The target was an ABM domain-containing protein from Pseudonocardiaceae, and the sequence used may be only one domain of it. The site spanned a helical stretch rich in charged residues and the more hydrophobic strands beside it. The binder was an antibody Fv, numbered here sequentially along each chain. Nothing was measured: every structure and outcome below is a computational prediction.

Target sequence: MTTTETGVFRVLLEIDIGDTPPSDFFAAWDRMAATAGRAPGILAQSLNAHTRETGRYFVVSEWDTPEDFRAFSAGEAHEELAKALKALGRTVSMTGMRQVRTSPPADPEERP

Starting heavy and light chains: VH: EVQLVESGGGLVQPGGSLRLSCAASGFTFSKFQMSWVRQAPGKGPEWVANIDHLVGITHYVDSVKGRFTISRDNAKNSLYLQMNSLRAEDTAVYYCARADPLLYYFDYWGQGTLVTVSS VL: DIQMTQSPSSLSASVGDRVTVTCRASEFIRKRLNWYQQKPGKAPKVLIYAADSLESGVPSRFSGSGSGTDFTLTISSLQPEDFATYYCQQSGPDGSTFGQGTKLEIK

Each variant was made from, and compared with, the best design up to that point, which I'll call the parent sequence.

The first variant was heavy D100N/light A50D. Heavy Asp100 had formed a salt bridge with target Lys86, while light Ala50 packed against target Lys83 and hydrogen-bonded to it through its backbone. Predicted affinity decreased, and the variant was dropped. Asn100 made no stable contact. Asp50 paired with Lys83 but also sat near target Glu79, which lost its salt bridge to light Arg32. Placing an acid beside another acid may have cost more than the new pair returned, though the two substitutions were not separated.

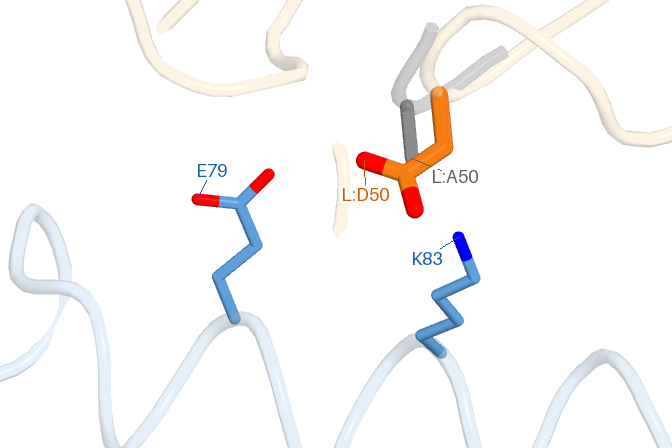
Light A50D near target Glu79 and Lys83, with the old side chain in gray, the new one in orange and target residues in blue. In every panel, a dashed line is a polar contact in that particular model; the text counts only contacts that most of the models share.

Light D94W replaced a CDR-L3 aspartate that only grazed target Arg70. It was predicted to be neutral for binding and was not kept. The tryptophan lay against target Arg70, Ala71 and Ala74, while light Ala50 lost its hydrogen bond to Lys83. Covering more surface here brought no net benefit.

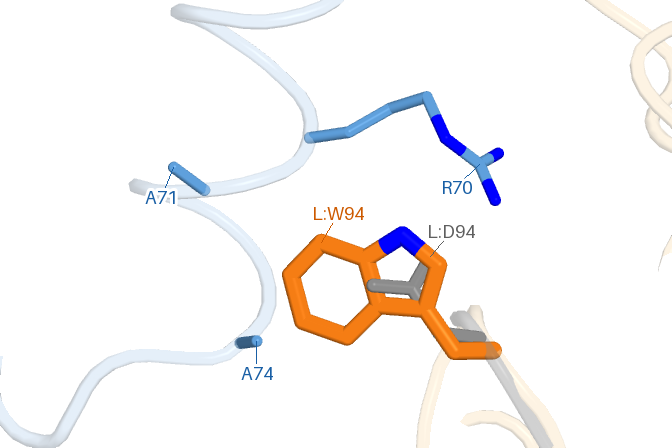
Light D94W with target Arg70, Ala71 and Ala74.

Next door, light P93K changed a proline that rested on target Arg70 and Ala74. The resulting binder was expected to grip just as firmly as the parent sequence, which stayed in place. Lys93 touched only Arg70, and the hydrogen bonds from heavy Tyr104 to target Ser73 and light Ala50 to Lys83 disappeared. Apparently those contacts could be spared.

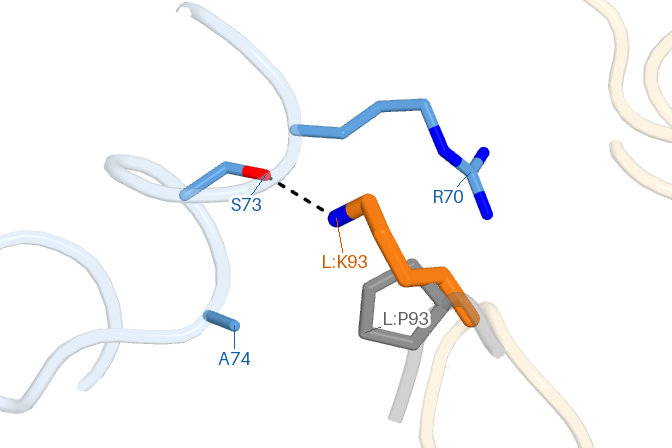
Light P93K with target Arg70, Ser73 and Ala74.

Light D94S put a small, uncharged residue in place of the aspartate at the edge of target Arg70. Computed affinity matched the parent sequence, so it was set aside. Serine made equally little contact, consistent with a peripheral position.

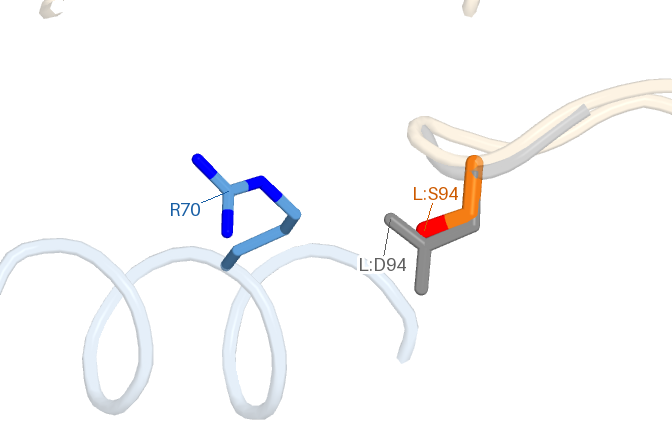
Light D94S beside target Arg70.

Heavy L103K/Y105F altered two CDR-H3 residues. Leu103 had packed on target Ala82, and Tyr105 had both leaned on and hydrogen-bonded to target Lys86. The pair was predicted to be strongly unfavorable for binding and was discarded. No reliable bound arrangement emerged, so there were no new contacts to read. Putting a charge on a hydrophobic contact, close to target Lys83, was a plausible cause, but the tyrosine's hydroxyl went at the same time.

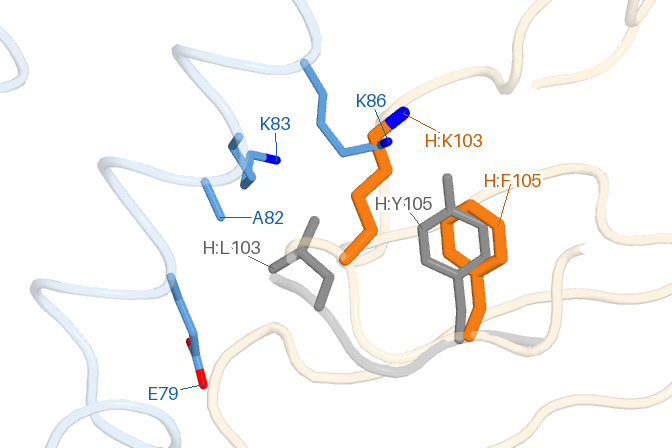
Heavy L103K/Y105F overlaid on the parent's pose, with target Glu79, Ala82, Lys83 and Lys86.

In heavy I57T/light K31S, the original isoleucine had packed on target Arg70, and the original lysine had sat close to the like-charged target Lys83. This binder was modelled to grip more firmly and became the parent sequence. Thr57 only brushed Arg70, Ser31 only brushed target Glu79, and heavy Leu54 lost contact with target Thr95 and Gly96. With so little new contact, relief of the lysine-lysine repulsion was an attractive explanation, although neither substitution was tested alone.

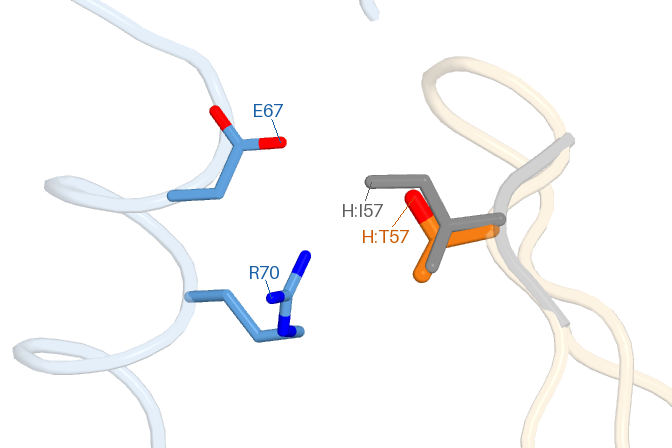
Heavy I57T with target Glu67 and Arg70.

Heavy L102K changed a CDR-H3 leucine seated among target Leu13, Ala82, Leu85 and Val92. Predicted affinity fell sharply, and the variant was rejected. The complex could no longer be modelled with confidence. That hydrophobic pocket between helix and strands probably could not compensate a lysine for the water it would have to shed.

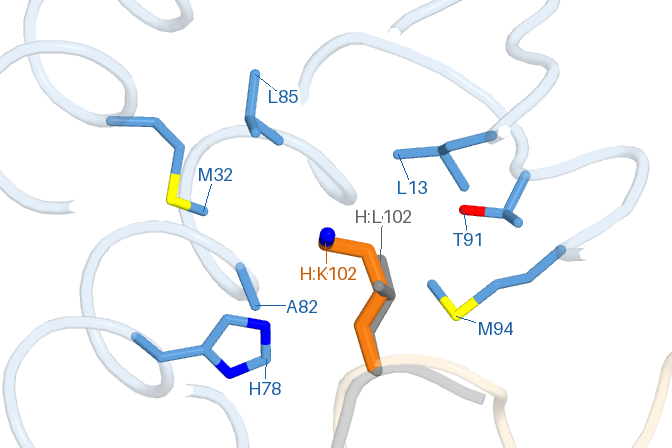
Heavy L102K with target Leu13, Met32, His78, Ala82, Leu85, Thr91 and Met94.

Light R30K shortened a CDR-L1 arginine that formed a salt bridge with target Glu79, hydrogen-bonded to the Ala74 backbone and lay across Gly75 and Glu76. The substitution was computed to be neutral and was not carried forward. Lysine merely packed on Glu79, but the backbones of light Ser31 and Arg32 gained hydrogen bonds to that glutamate, which may have made up the difference.

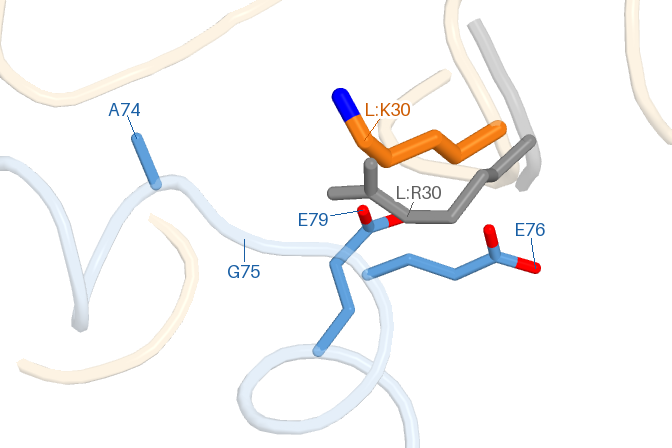
Light R30K with target Ala74, Gly75, Glu76 and Glu79.

Heavy D52Q/light D94W removed two acids near target Arg70. In the current parent, heavy Asp52 made only slight contact with it, and light Asp94 held the salt bridge. The predicted grip was far weaker, and the pair was dropped. Gln52 remained marginal, while Trp94 packed on Arg70 and Ala74. Heavy Lys31 lost a salt bridge to target Glu14, and heavy Tyr104 lost its bond to Ser73. D94W had been neutral on the earlier parent, so suspicion fell on D52Q or on removing both acids together.

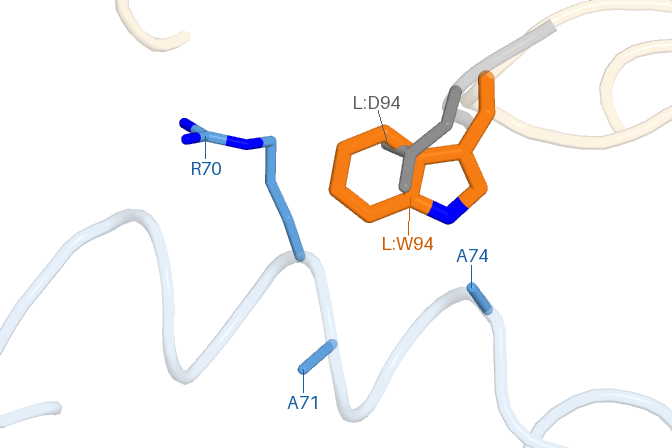
Light D94W with target Arg70, Ala71 and Ala74.

Light D94S was then tried on this parent, where the aspartate was paired with target Arg70. Modelled affinity matched the parent sequence, which was retained. Serine gave up the salt bridge, and the backbone of heavy Leu102 gained a hydrogen bond to target His78. The Asp94 bridge therefore looked dispensable, at least with heavy Asp52 present.

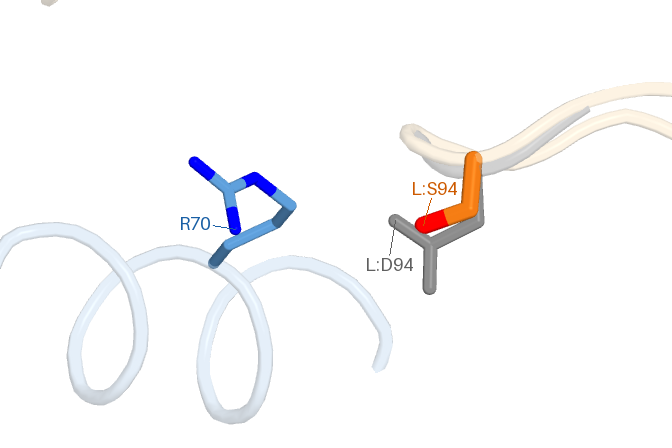
Light D94S next to target Arg70.

Heavy L54I/light D94S combined that same removal of the Arg70 salt bridge with a change to a CDR-H2 leucine that packed on target Phe9, Phe69 and Met94. The combination was predicted to be unfavorable and was not kept. Ser94 again hardly reached Arg70, while Ile54 kept Phe9 and Met94 but traded Phe69 for Gly96. Since D94S alone was neutral, L54I was the likely cause. Isoleucine branches nearer the backbone and seemed a poorer fit for this aromatic patch.

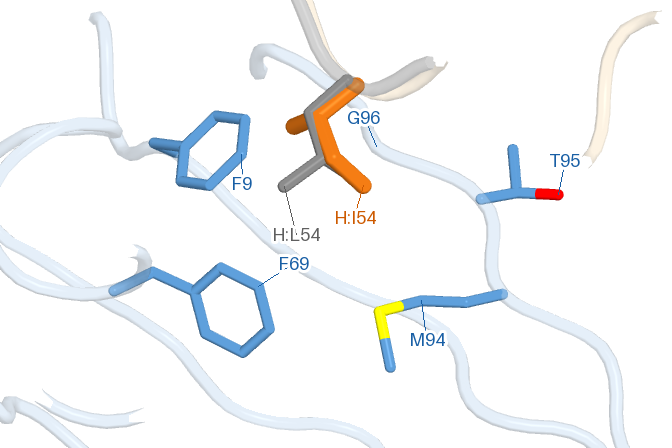
Heavy L54I with target Phe9, Phe69, Met94, Thr95 and Gly96.

Light P93I swapped the proline on target Arg70 and Ala74 for a branched hydrophobic residue. The binder was expected to hold on about as firmly as before, so the proline stayed. Like lysine earlier, isoleucine contacted only Arg70, and the bond from heavy Tyr104 to Ser73 was lost, again suggesting a tolerant position.

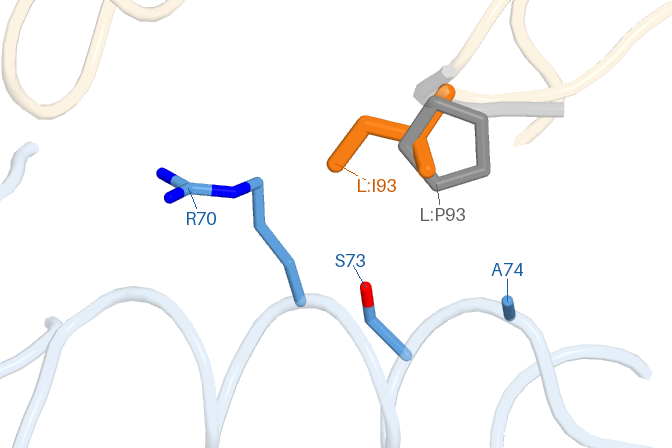
Light P93I with target Arg70, Ser73 and Ala74.

Heavy H53Q replaced a CDR-H2 histidine that packed on target Met94. Predicted affinity increased, and this became the parent sequence. Glutamine kept the packing and added a hydrogen bond to the Met94 backbone. Heavy Lys31 also made a backbone-to-backbone bond with Met94, though it lost its Glu14 salt bridge, and heavy Leu54 and Pro101 gained contacts along the same strand. The flexible amide probably helped satisfy the strand's exposed backbone groups.

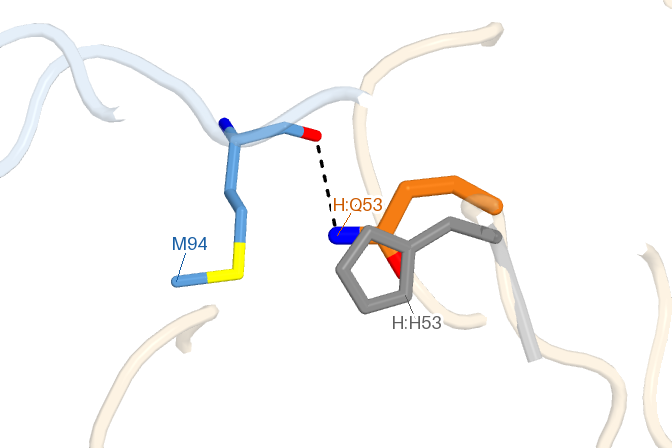
Heavy H53Q with target Met94.

Light S31Y enlarged a serine whose backbone hydrogen-bonded to target Glu79. It was computed to be neutral for binding and was left out. Tyrosine preserved that bond and spread over target Glu79, Glu80 and Lys83, while light Arg30 lost its bond to the Ala74 backbone. A ring laid on such a charged surface presumably gained little from burial.

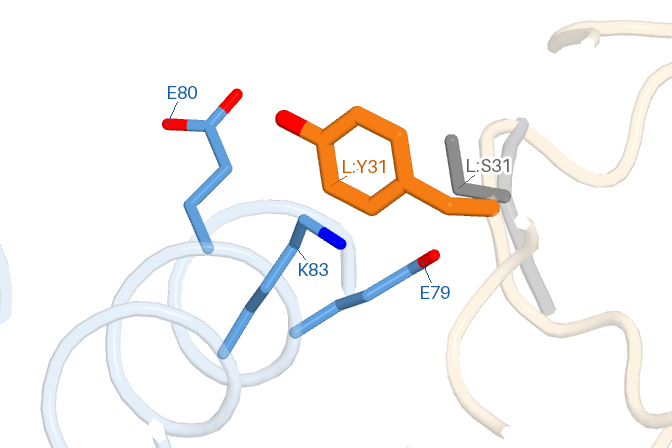
Light S31Y with target Glu79, Glu80 and Lys83.

Heavy Y105R replaced the tyrosine that packed on and hydrogen-bonded to target Lys86. The modelled grip was firmer, and the substitution was carried forward. Arg105 itself made no lasting target contact, and heavy Asp100 lost its salt bridge to Lys86. Meanwhile, heavy Phe32 and Pro101 gained packing on target Val92, and heavy Lys31 recovered its bridge to Glu14. The benefit may have come from the heavy chain settling against the strands, but the arginine's own contacts did not explain it. In hindsight, this also made L103K the likelier problem in L103K/Y105F.

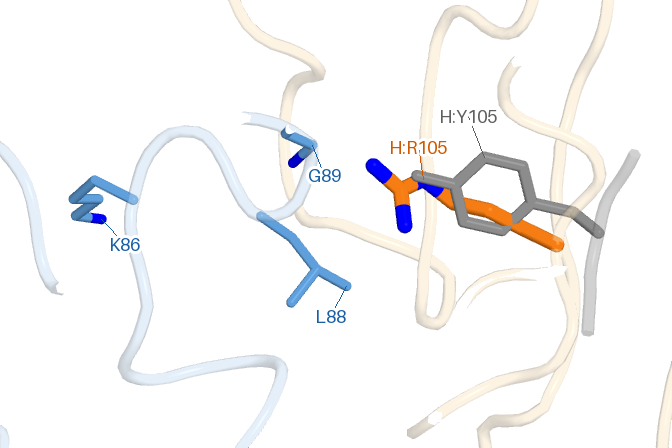
Heavy Y105R with target Lys86, Leu88 and Gly89.

Heavy T57V/Y104R changed two hydroxyl-bearing residues. By now Thr57 packed on and hydrogen-bonded to target Arg70, and Tyr104 hydrogen-bonded to target Ser73. Predicted affinity dropped steeply, and the variant was discarded. Val57 had no persistent contact, Arg104 scarcely reached Ser73, and heavy Phe32, Leu102 and Leu103 each lost some packing. The Ser73 bond had vanished harmlessly before, so its loss alone seemed an insufficient reason. Replacing the ring with a charge, removing the threonine hydroxyl, or both could have been responsible.

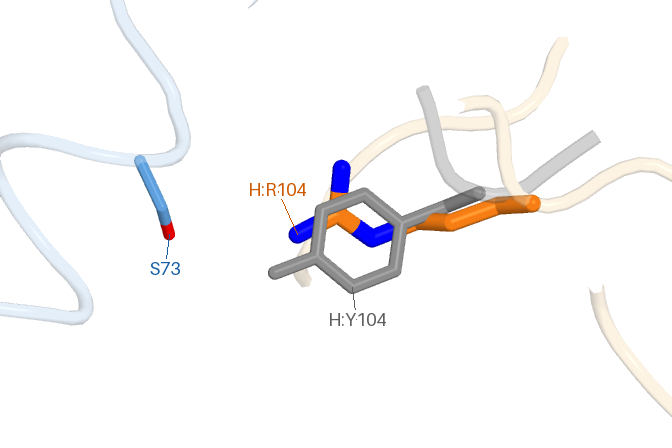
Heavy Y104R with target Ser73.

The best design overall carried heavy H53Q/I57T/Y105R and light K31S. It was predicted to bind far better than the starting Fv, with a confidently modelled interface.

Final heavy and light chains: VH: EVQLVESGGGLVQPGGSLRLSCAASGFTFSKFQMSWVRQAPGKGPEWVANIDQLVGTTHYVDSVKGRFTISRDNAKNSLYLQMNSLRAEDTAVYYCARADPLLYRFDYWGQGTLVTVSS VL: DIQMTQSPSSLSASVGDRVTVTCRASEFIRSRLNWYQQKPGKAPKVLIYAADSLESGVPSRFSGSGSGTDFTLTISSLQPEDFATYYCQQSGPDGSTFGQGTKLEIK

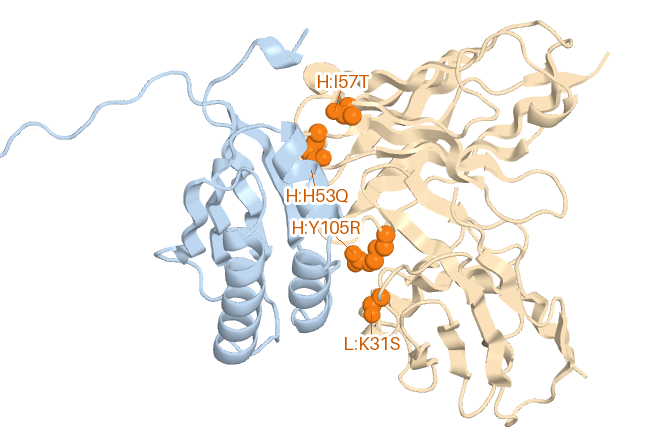
The final complex, with the target in pale blue, the binder in pale orange and the side chains that differ from the start as orange spheres.

Taken together, the predictions favored two hydrophobic anchors: heavy Leu102 in the pocket around target Leu13, Ala82 and Val92, and heavy Leu54 on target Phe9, Phe69 and Met94. They also favored glutamine at heavy 53, bonding to the Met94 backbone. Heavy Asp52, Thr57, Leu103 and Tyr104 looked worth keeping, though that evidence came only from paired substitutions.

On the charged helix, the favored arrangement had basic residues at light 30 and 32 facing target Glu79, with an uncharged residue at light 31 near Lys83. Light 93 and 94 accepted varied side chains without gain, and arginine was preferred to tyrosine at heavy 105 even though the Lys86 contacts were lost. The predictions argued against charge in the CDR-H3 hydrophobic contacts, isoleucine at heavy 54 and, more tentatively, like charges beside Glu79 or Lys83 or removal of both acids near Arg70.